# Side-chain changes at a nanobody interface with Paenibacillus thioredoxin

This site on Paenibacillus thioredoxin mixes leucine and phenylalanine side chains with glutamines, lysines and exposed backbone. A binder has to cover the nonpolar groups while compensating the polar ones for the water they lose. All structures and shifts in binding described here are computational predictions, and none has been measured.

Target sequence: MAIQHATDSTFQGLLQIEGVAVVNFWAAWCGPCKMFAPVLEEFEREANDSIRVIKVNVDENPITSDKFQIMSIPTTIIFKDGKLIYKEPGILPKSVLAQLTASEWNGKWWVSL

Starting nanobody (VHH): EVQLVESGGGLVQPGGSLRLSCTTSTSLSGFSEMGWYRQAPGKQRELVASISRSGSTTYADSMKGRFTISRDNARNTVFLEMNNLTTEDTAVYYCNAETLTPSLEYELYWGQGTQVTVSS

A model of the two together, with the target as the first chain:
Amino acid sequence: MAIQHATDSTFQGLLQIEGVAVVNFWAAWCGPCKMFAPVLEEFEREANDSIRVIKVNVDENPITSDKFQIMSIPTTIIFKDGKLIYKEPGILPKSVLAQLTASEWNGKWWVSL
Amino acid sequence: EVQLVESGGGLVQPGGSLRLSCTTSTSLSGFSEMGWYRQAPGKQRELVASISRSGSTTYADSMKGRFTISRDNARNTVFLEMNNLTTEDTAVYYCNAETLTPSLEYELYWGQGTQVTVSS
């Protein structure tokens, strides 16, 4: 499945999956976002069909960005079965993305460990 | 468990009208936002209209003036009034609700959809 580029009108529909949505908030002026992009592409290439990778350009999609209180970019939000389970700014290694999207994660456990 | 049940879809001629209903299993006051989305074959699911807890409404540009979202808190029901329908309005219409707290506790709910077919 290819990386999906959401708009304010399509974002909610893209969260409708049986599985995990990995959402990357980014902008063209953001140097660290450019560094993170190839990590996301490789992660998506290796991900199974239960994982959807979504990108939201914050300059083009202010409603979605404001709703989730995006204060810095890149920021990663992970939804599992429609529930927000992770939100952190910064670049993540592919291995951390794999861990956060594993079927046993529910967000609560990663925070405790 | 939150459940959303849509009704009111069906076959209608161009220029016709339909009213969709979405009844929830819980009080509407528990949701920060409710809305209607639609998905035509081969297309992404897209916003049609939404209504906030305070009653503020948002409409997709192509629906402006033809569609009206409203709600009845006493009946736990959200409505979509659709007028002057065209074949481009043919889609499955989904009810949507979300809860979002200031601490970003977020949950998203969908109904199973109701088919609207506009055909002569």

Residues are numbered sequentially along each chain, not by an antibody scheme. The nanobody's framework meets target Q4, S9, Q12, G13 and Q16, while its CDR3 loop spans helical residues such as target K67 and F68 and runs beside target G82 to L84. Each mutant is made from and compared with the reference, the best design so far, which is initially the starting nanobody.

## 1. N96T+L104E+Y106R+E107D

These CDR3 changes are predicted to impair binding severely. In the reference, binder L104 and Y106 both lie against target F68, and Y106 also reaches target F79 and L84. Charged replacements plausibly suit this nonpolar patch badly, but the mutant has no reliable modelled pose and no single change can be blamed.

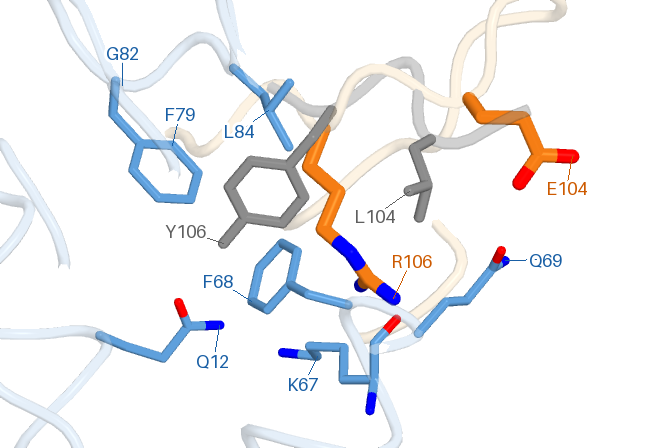
Y106R and L104E are overlaid on the reference pose near target F68, F79 and L84, with old side chains gray, new ones orange and target residues blue. In every panel, a dashed line is a polar contact in that particular model; the text follows the consensus of the predictions, so the two can differ.

## 2. L104Q+Y106L+E107W+L108T

This mutant is a far poorer predicted binder. It gives up the aromatic ring of binder Y106, the E107 charge that pairs with target K83, and the L108 side chain that covers target L15. Its placement is uncertain, and any of these losses could contribute.

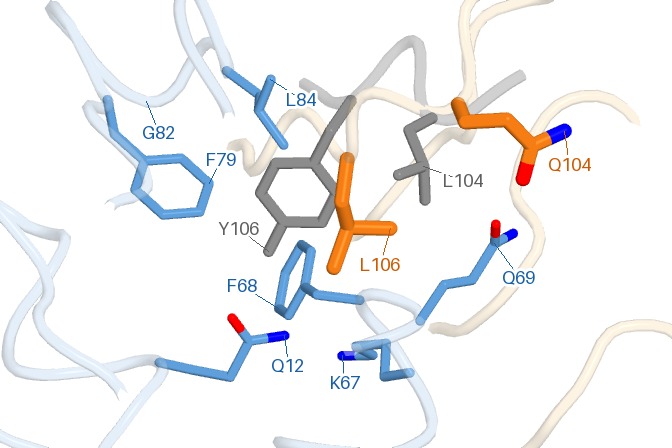
Y106L and L104Q are overlaid on the reference pose beside target F68, Q69 and F79.

## 3. M34T+S54G+T101S+P102R

Predicted binding is essentially unchanged, and the reference stays. Binder positions 34, 54 and 101 make no persistent target contact before or after. The backbone hydrogen bond from binder P102 to target Q69 gives way to a glancing contact by arginine, suggesting that this bond contributes little.

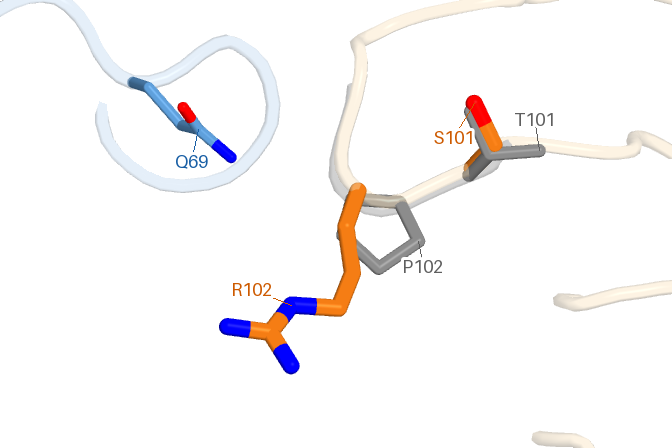
P102R and T101S are shown with target Q69.

## 4. E98L

E98L alone is predicted to weaken binding sharply. The binder's glutamate forms a hydrogen bond with target Q12 and a salt bridge with target K67. Leucine can form neither, and no dependable complex emerges, so a carboxylate appears important between these polar residues.

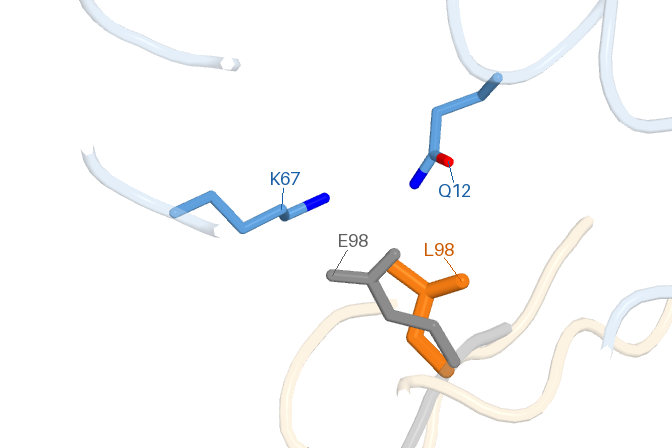
E98L is overlaid on the reference pose with target Q12 and K67.

## 5. L100M

L100M is predicted to improve binding and is carried forward. Leucine rests against target K67, whereas methionine reaches target F68. Its longer, unbranched side chain may fit the aromatic ring well enough to offset the hydrogen bonds lost elsewhere, from binder E98 and Y106 to target Q12 and from binder P102 to target Q69.

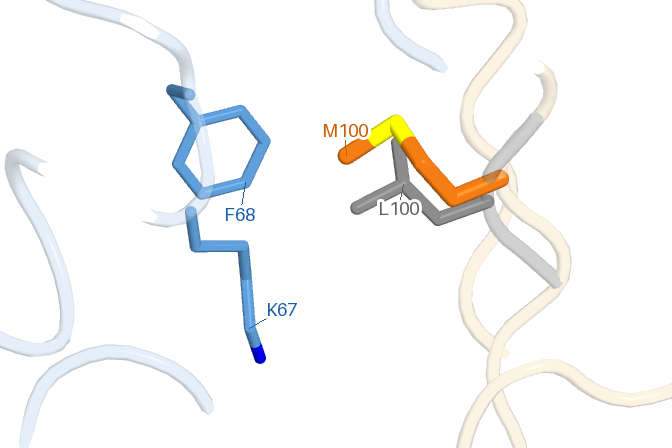
L100M is shown beside target K67 and F68.

## 6. N96D+E98W+S103D+Y106A

Predicted binding is greatly reduced. E98W removes the charge facing target K67, and Y106A removes the ring lying against target F68, F79 and L84. Both are plausible causes, although the mutant cannot be placed reliably and the added aspartates may also matter.

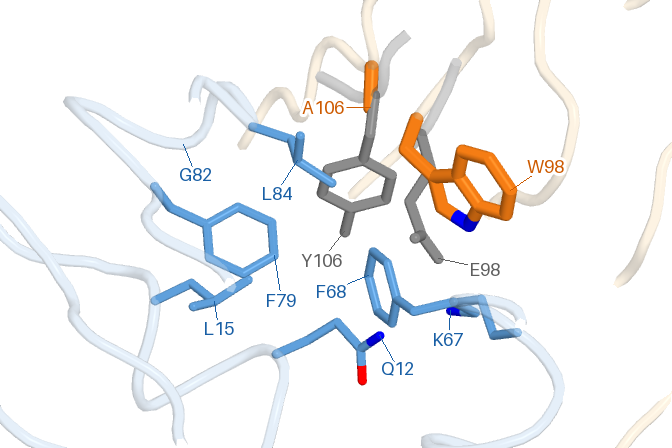
Y106A and E98W are overlaid on the reference pose near target K67, F68 and F79.

## 7. L104G

L104G gives a better predicted binder, which becomes the reference. Leucine's contacts with target F68, Q69 and K87 disappear, and glycine only grazes target L84, but binder E33 gains a salt bridge to target K67. Glycine's backbone freedom may let the loop settle more favorably, outweighing the lost packing.

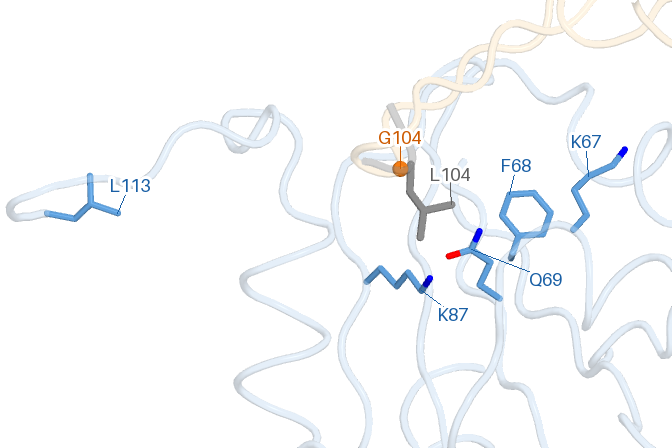
L104G is shown with target K67, F68, Q69 and K87.

## 8. M34N+T99D+S103R+E105D

Predicted binding is stronger, and all four changes enter the reference. None of these binder positions contacts the target steadily, before or after. Binder E98 now packs against target Q12, which hints at an indirect effect on loop shape, but the contacts do not reveal which change is responsible.

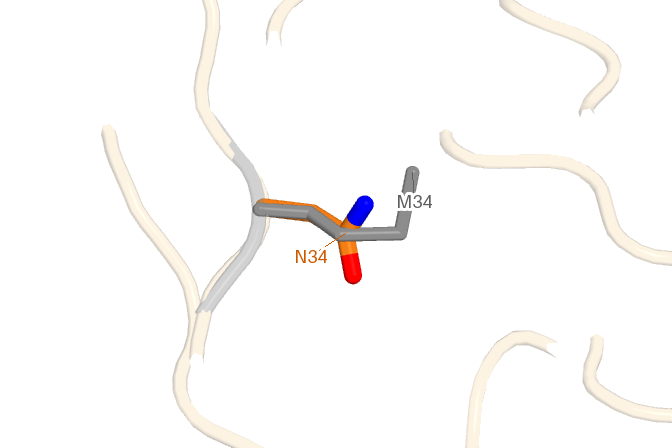
M34N is shown with no target residue close enough to be drawn.

## 9. N96G

N96G leaves predicted binding about the same and is not kept. The binder's asparagine only brushes target Q12, and glycine makes no lasting contact. The salt bridge from binder E33 to target K67 also disappears, so that pairing seems dispensable.

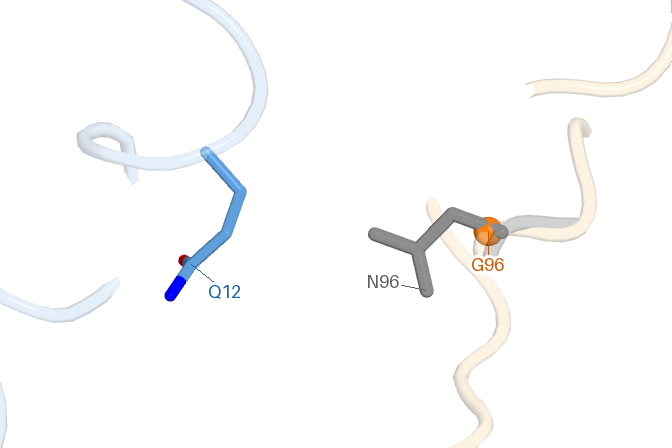
N96G is shown near target Q12.

## 10. N96S

With N96S, predicted binding is again about level, and the reference is retained. Serine makes no steady target contact, and binder E98 loses the packing and hydrogen bond that it has with target Q12 in the current reference. This suggests that E98 matters more for its pairing with target K67.

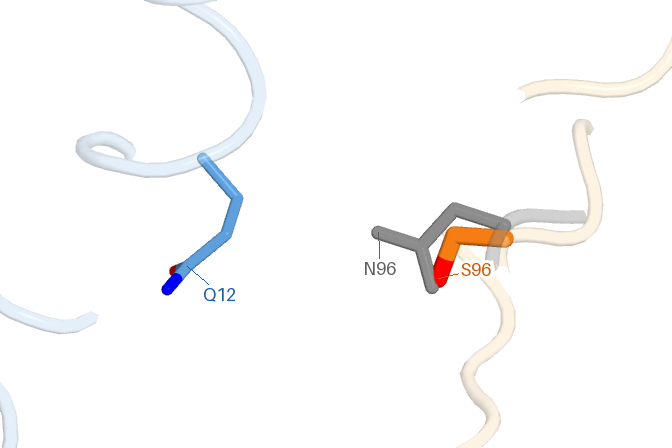
N96S is shown near target Q12.

## 11. N96Y+E98T+Y106H+L108T

This combination is predicted to impair binding greatly. E98T removes the charge paired with target K67, while Y106H and L108T offer smaller, more polar groups to target F68, F79 and L15. With no trustworthy pose, the electrostatic and packing costs remain inferences and cannot be separated.

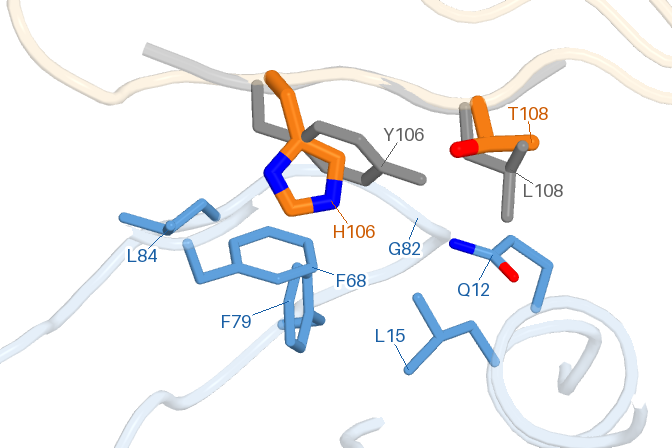
Y106H and L108T are overlaid on the reference pose near target L15, F68 and F79.

## 12. N96W+Y106W+E107S+L108I

Predicted binding is far weaker. In the reference, binder Y106 and L108 hydrogen-bond through their backbones to target L84 and G82, with binder E107 against target K83. A larger ring or an earlier side-chain branch could disturb this close fit, as could bulk at position 96, but the mutant's binding geometry is unresolved.

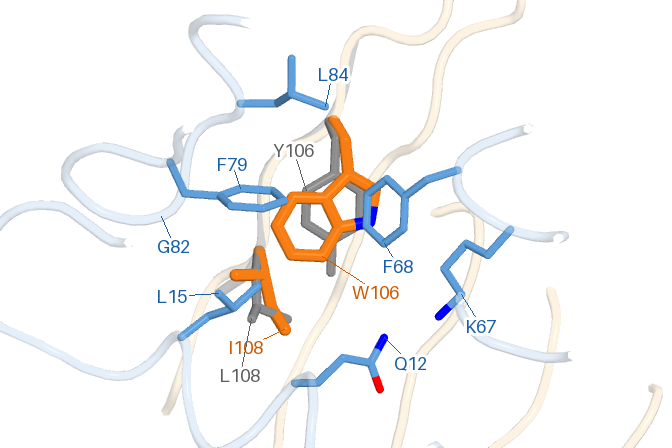
Y106W and L108I are shown with target L15, F68, F79 and L84.

## 13. L108G

L108G makes a much poorer predicted binder. Glycine keeps the backbone hydrogen bond to target G82 but loses leucine's packing against target Q12 and L15. Elsewhere, binder Y106 regains a hydrogen bond to target Q12, and binder E33 loses its bridge to target K67. Because N96G loses that bridge at no evident cost, the missing nonpolar packing is the likelier cause.

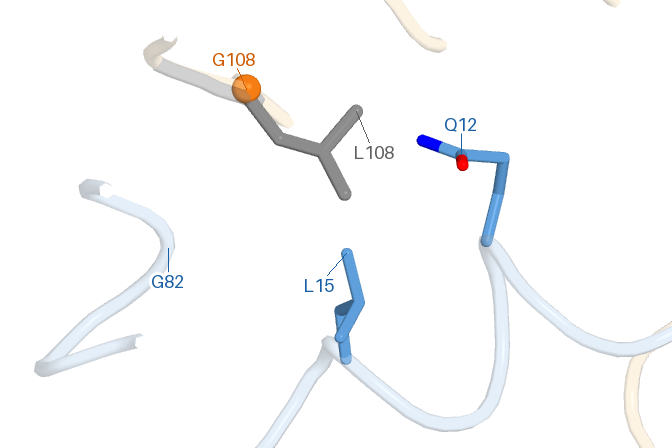
L108G is shown with target Q12, L15 and G82.

## 14. Y106L

On its own, Y106L is predicted to weaken binding drastically. The binder's tyrosine spans target F68, F79 and L84, and with leucine there is no well-defined complex. Hydrophobicity alone is apparently insufficient, and the patch probably favors the reach and flat shape of tyrosine.

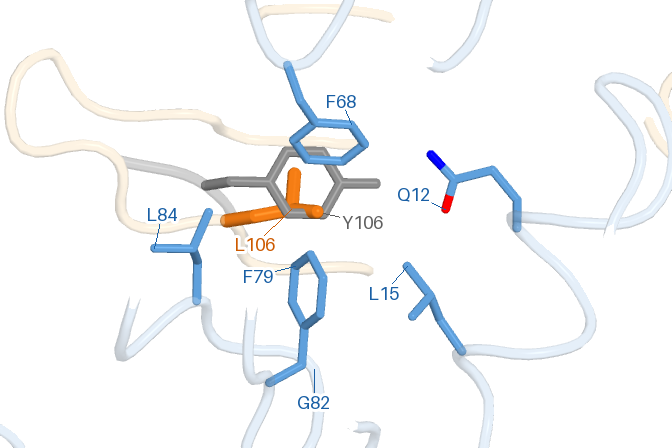
Y106L is shown beside target F68, F79 and L84.

## 15. Y106D

Predicted binding is also heavily reduced by Y106D. Aspartate cannot reproduce the ring's contacts, and burying its charge against target F68 and F79 would be expected to cost favorable hydration. No reliable pose is available to check this explanation.

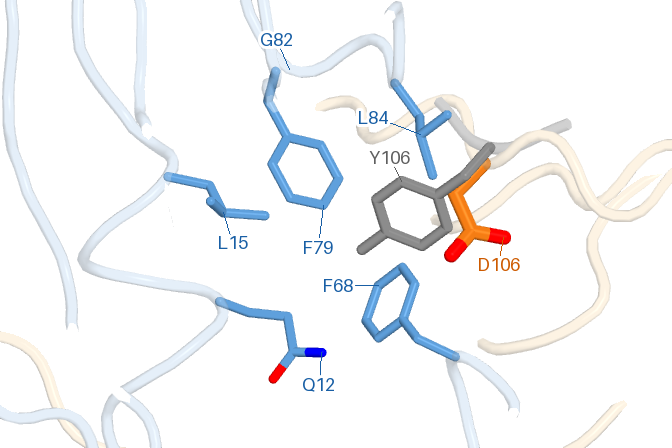
Y106D is overlaid on the reference pose beside target F68, F79 and L84.

## 16. S29F+M100I+T101S+E107Y

Together, these changes are predicted to impair binding strongly. In the reference, binder M100 lies against target K67 and F68 and binder E107 against target K83, while binder S29 and T101 have no steady partner. M100I and E107Y are therefore the more obvious suspects, but neither is isolated and the mutant's placement is uncertain.

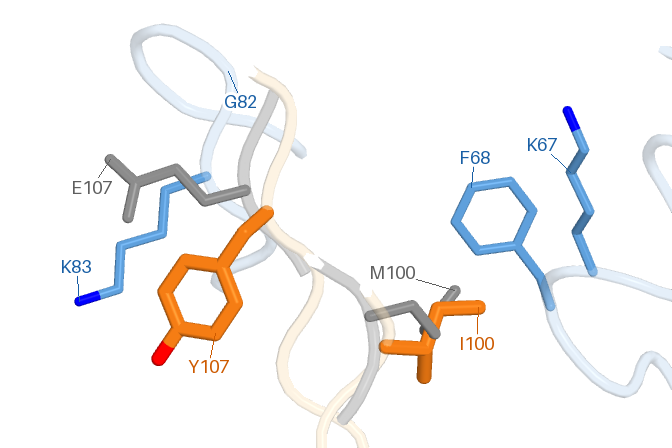
M100I and E107Y are shown with target K67, F68 and K83.

## 17. E107D

E107D leaves predicted binding effectively unchanged and is not adopted. Aspartate keeps the packing against target K83 and adds a salt bridge that glutamate lacks in the current reference. Competition from water may explain why the ion pair brings no clear gain.

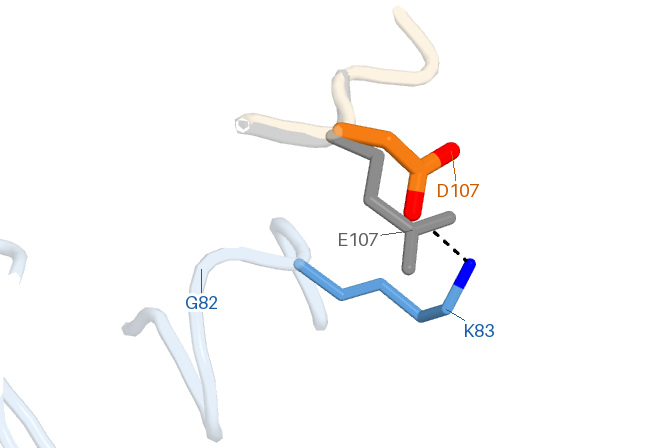
E107D is shown with target G82 and K83.

## The final design and what the predictions favor

The best design is mutant 8, which carries M34N+T99D+L100M+S103R+L104G+E105D and is a far better predicted binder than the starting nanobody.

Final sequence: EVQLVESGGGLVQPGGSLRLSCTTSTSLSGFSENGWYRQAPGKQRELVASISRSGSTTYADSMKGRFTISRDNARNTVFLEMNNLTTEDTAVYYCNAEDMTPRGDYELYWGQGTQVTVSS

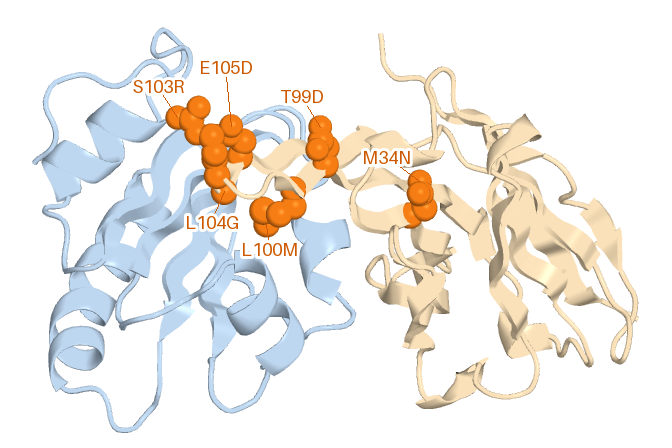
The final complex shows the target in pale blue and the binder in pale orange, with side chains that differ from the start as orange spheres.

The predictions favor a CDR3 that pairs its backbone with target G82 and L84 while covering the neighboring nonpolar surface. This calls for tyrosine at binder position 106, against target F68, F79 and L84, and leucine at 108, against target Q12 and L15. Glutamate is favored at 98, facing target K67 and Q12, and methionine is preferred to leucine at 100, beside target F68. Binder framework residues Y37, Q44, R45, L47 and W110 complete the modelled interface, though no mutant tests them.

Elsewhere in the binder, the predictions favor glycine over leucine at 104, accept either acidic residue at 107 and tolerate small residues at 96. The changes at 34, 99, 103 and 105 are supported only as a group. The clearest things to avoid, for predicted binding, are replacing the carboxylate at 98 with a nonpolar group, exchanging the ring at 106 for an aliphatic or charged side chain, and removing the side chain at 108.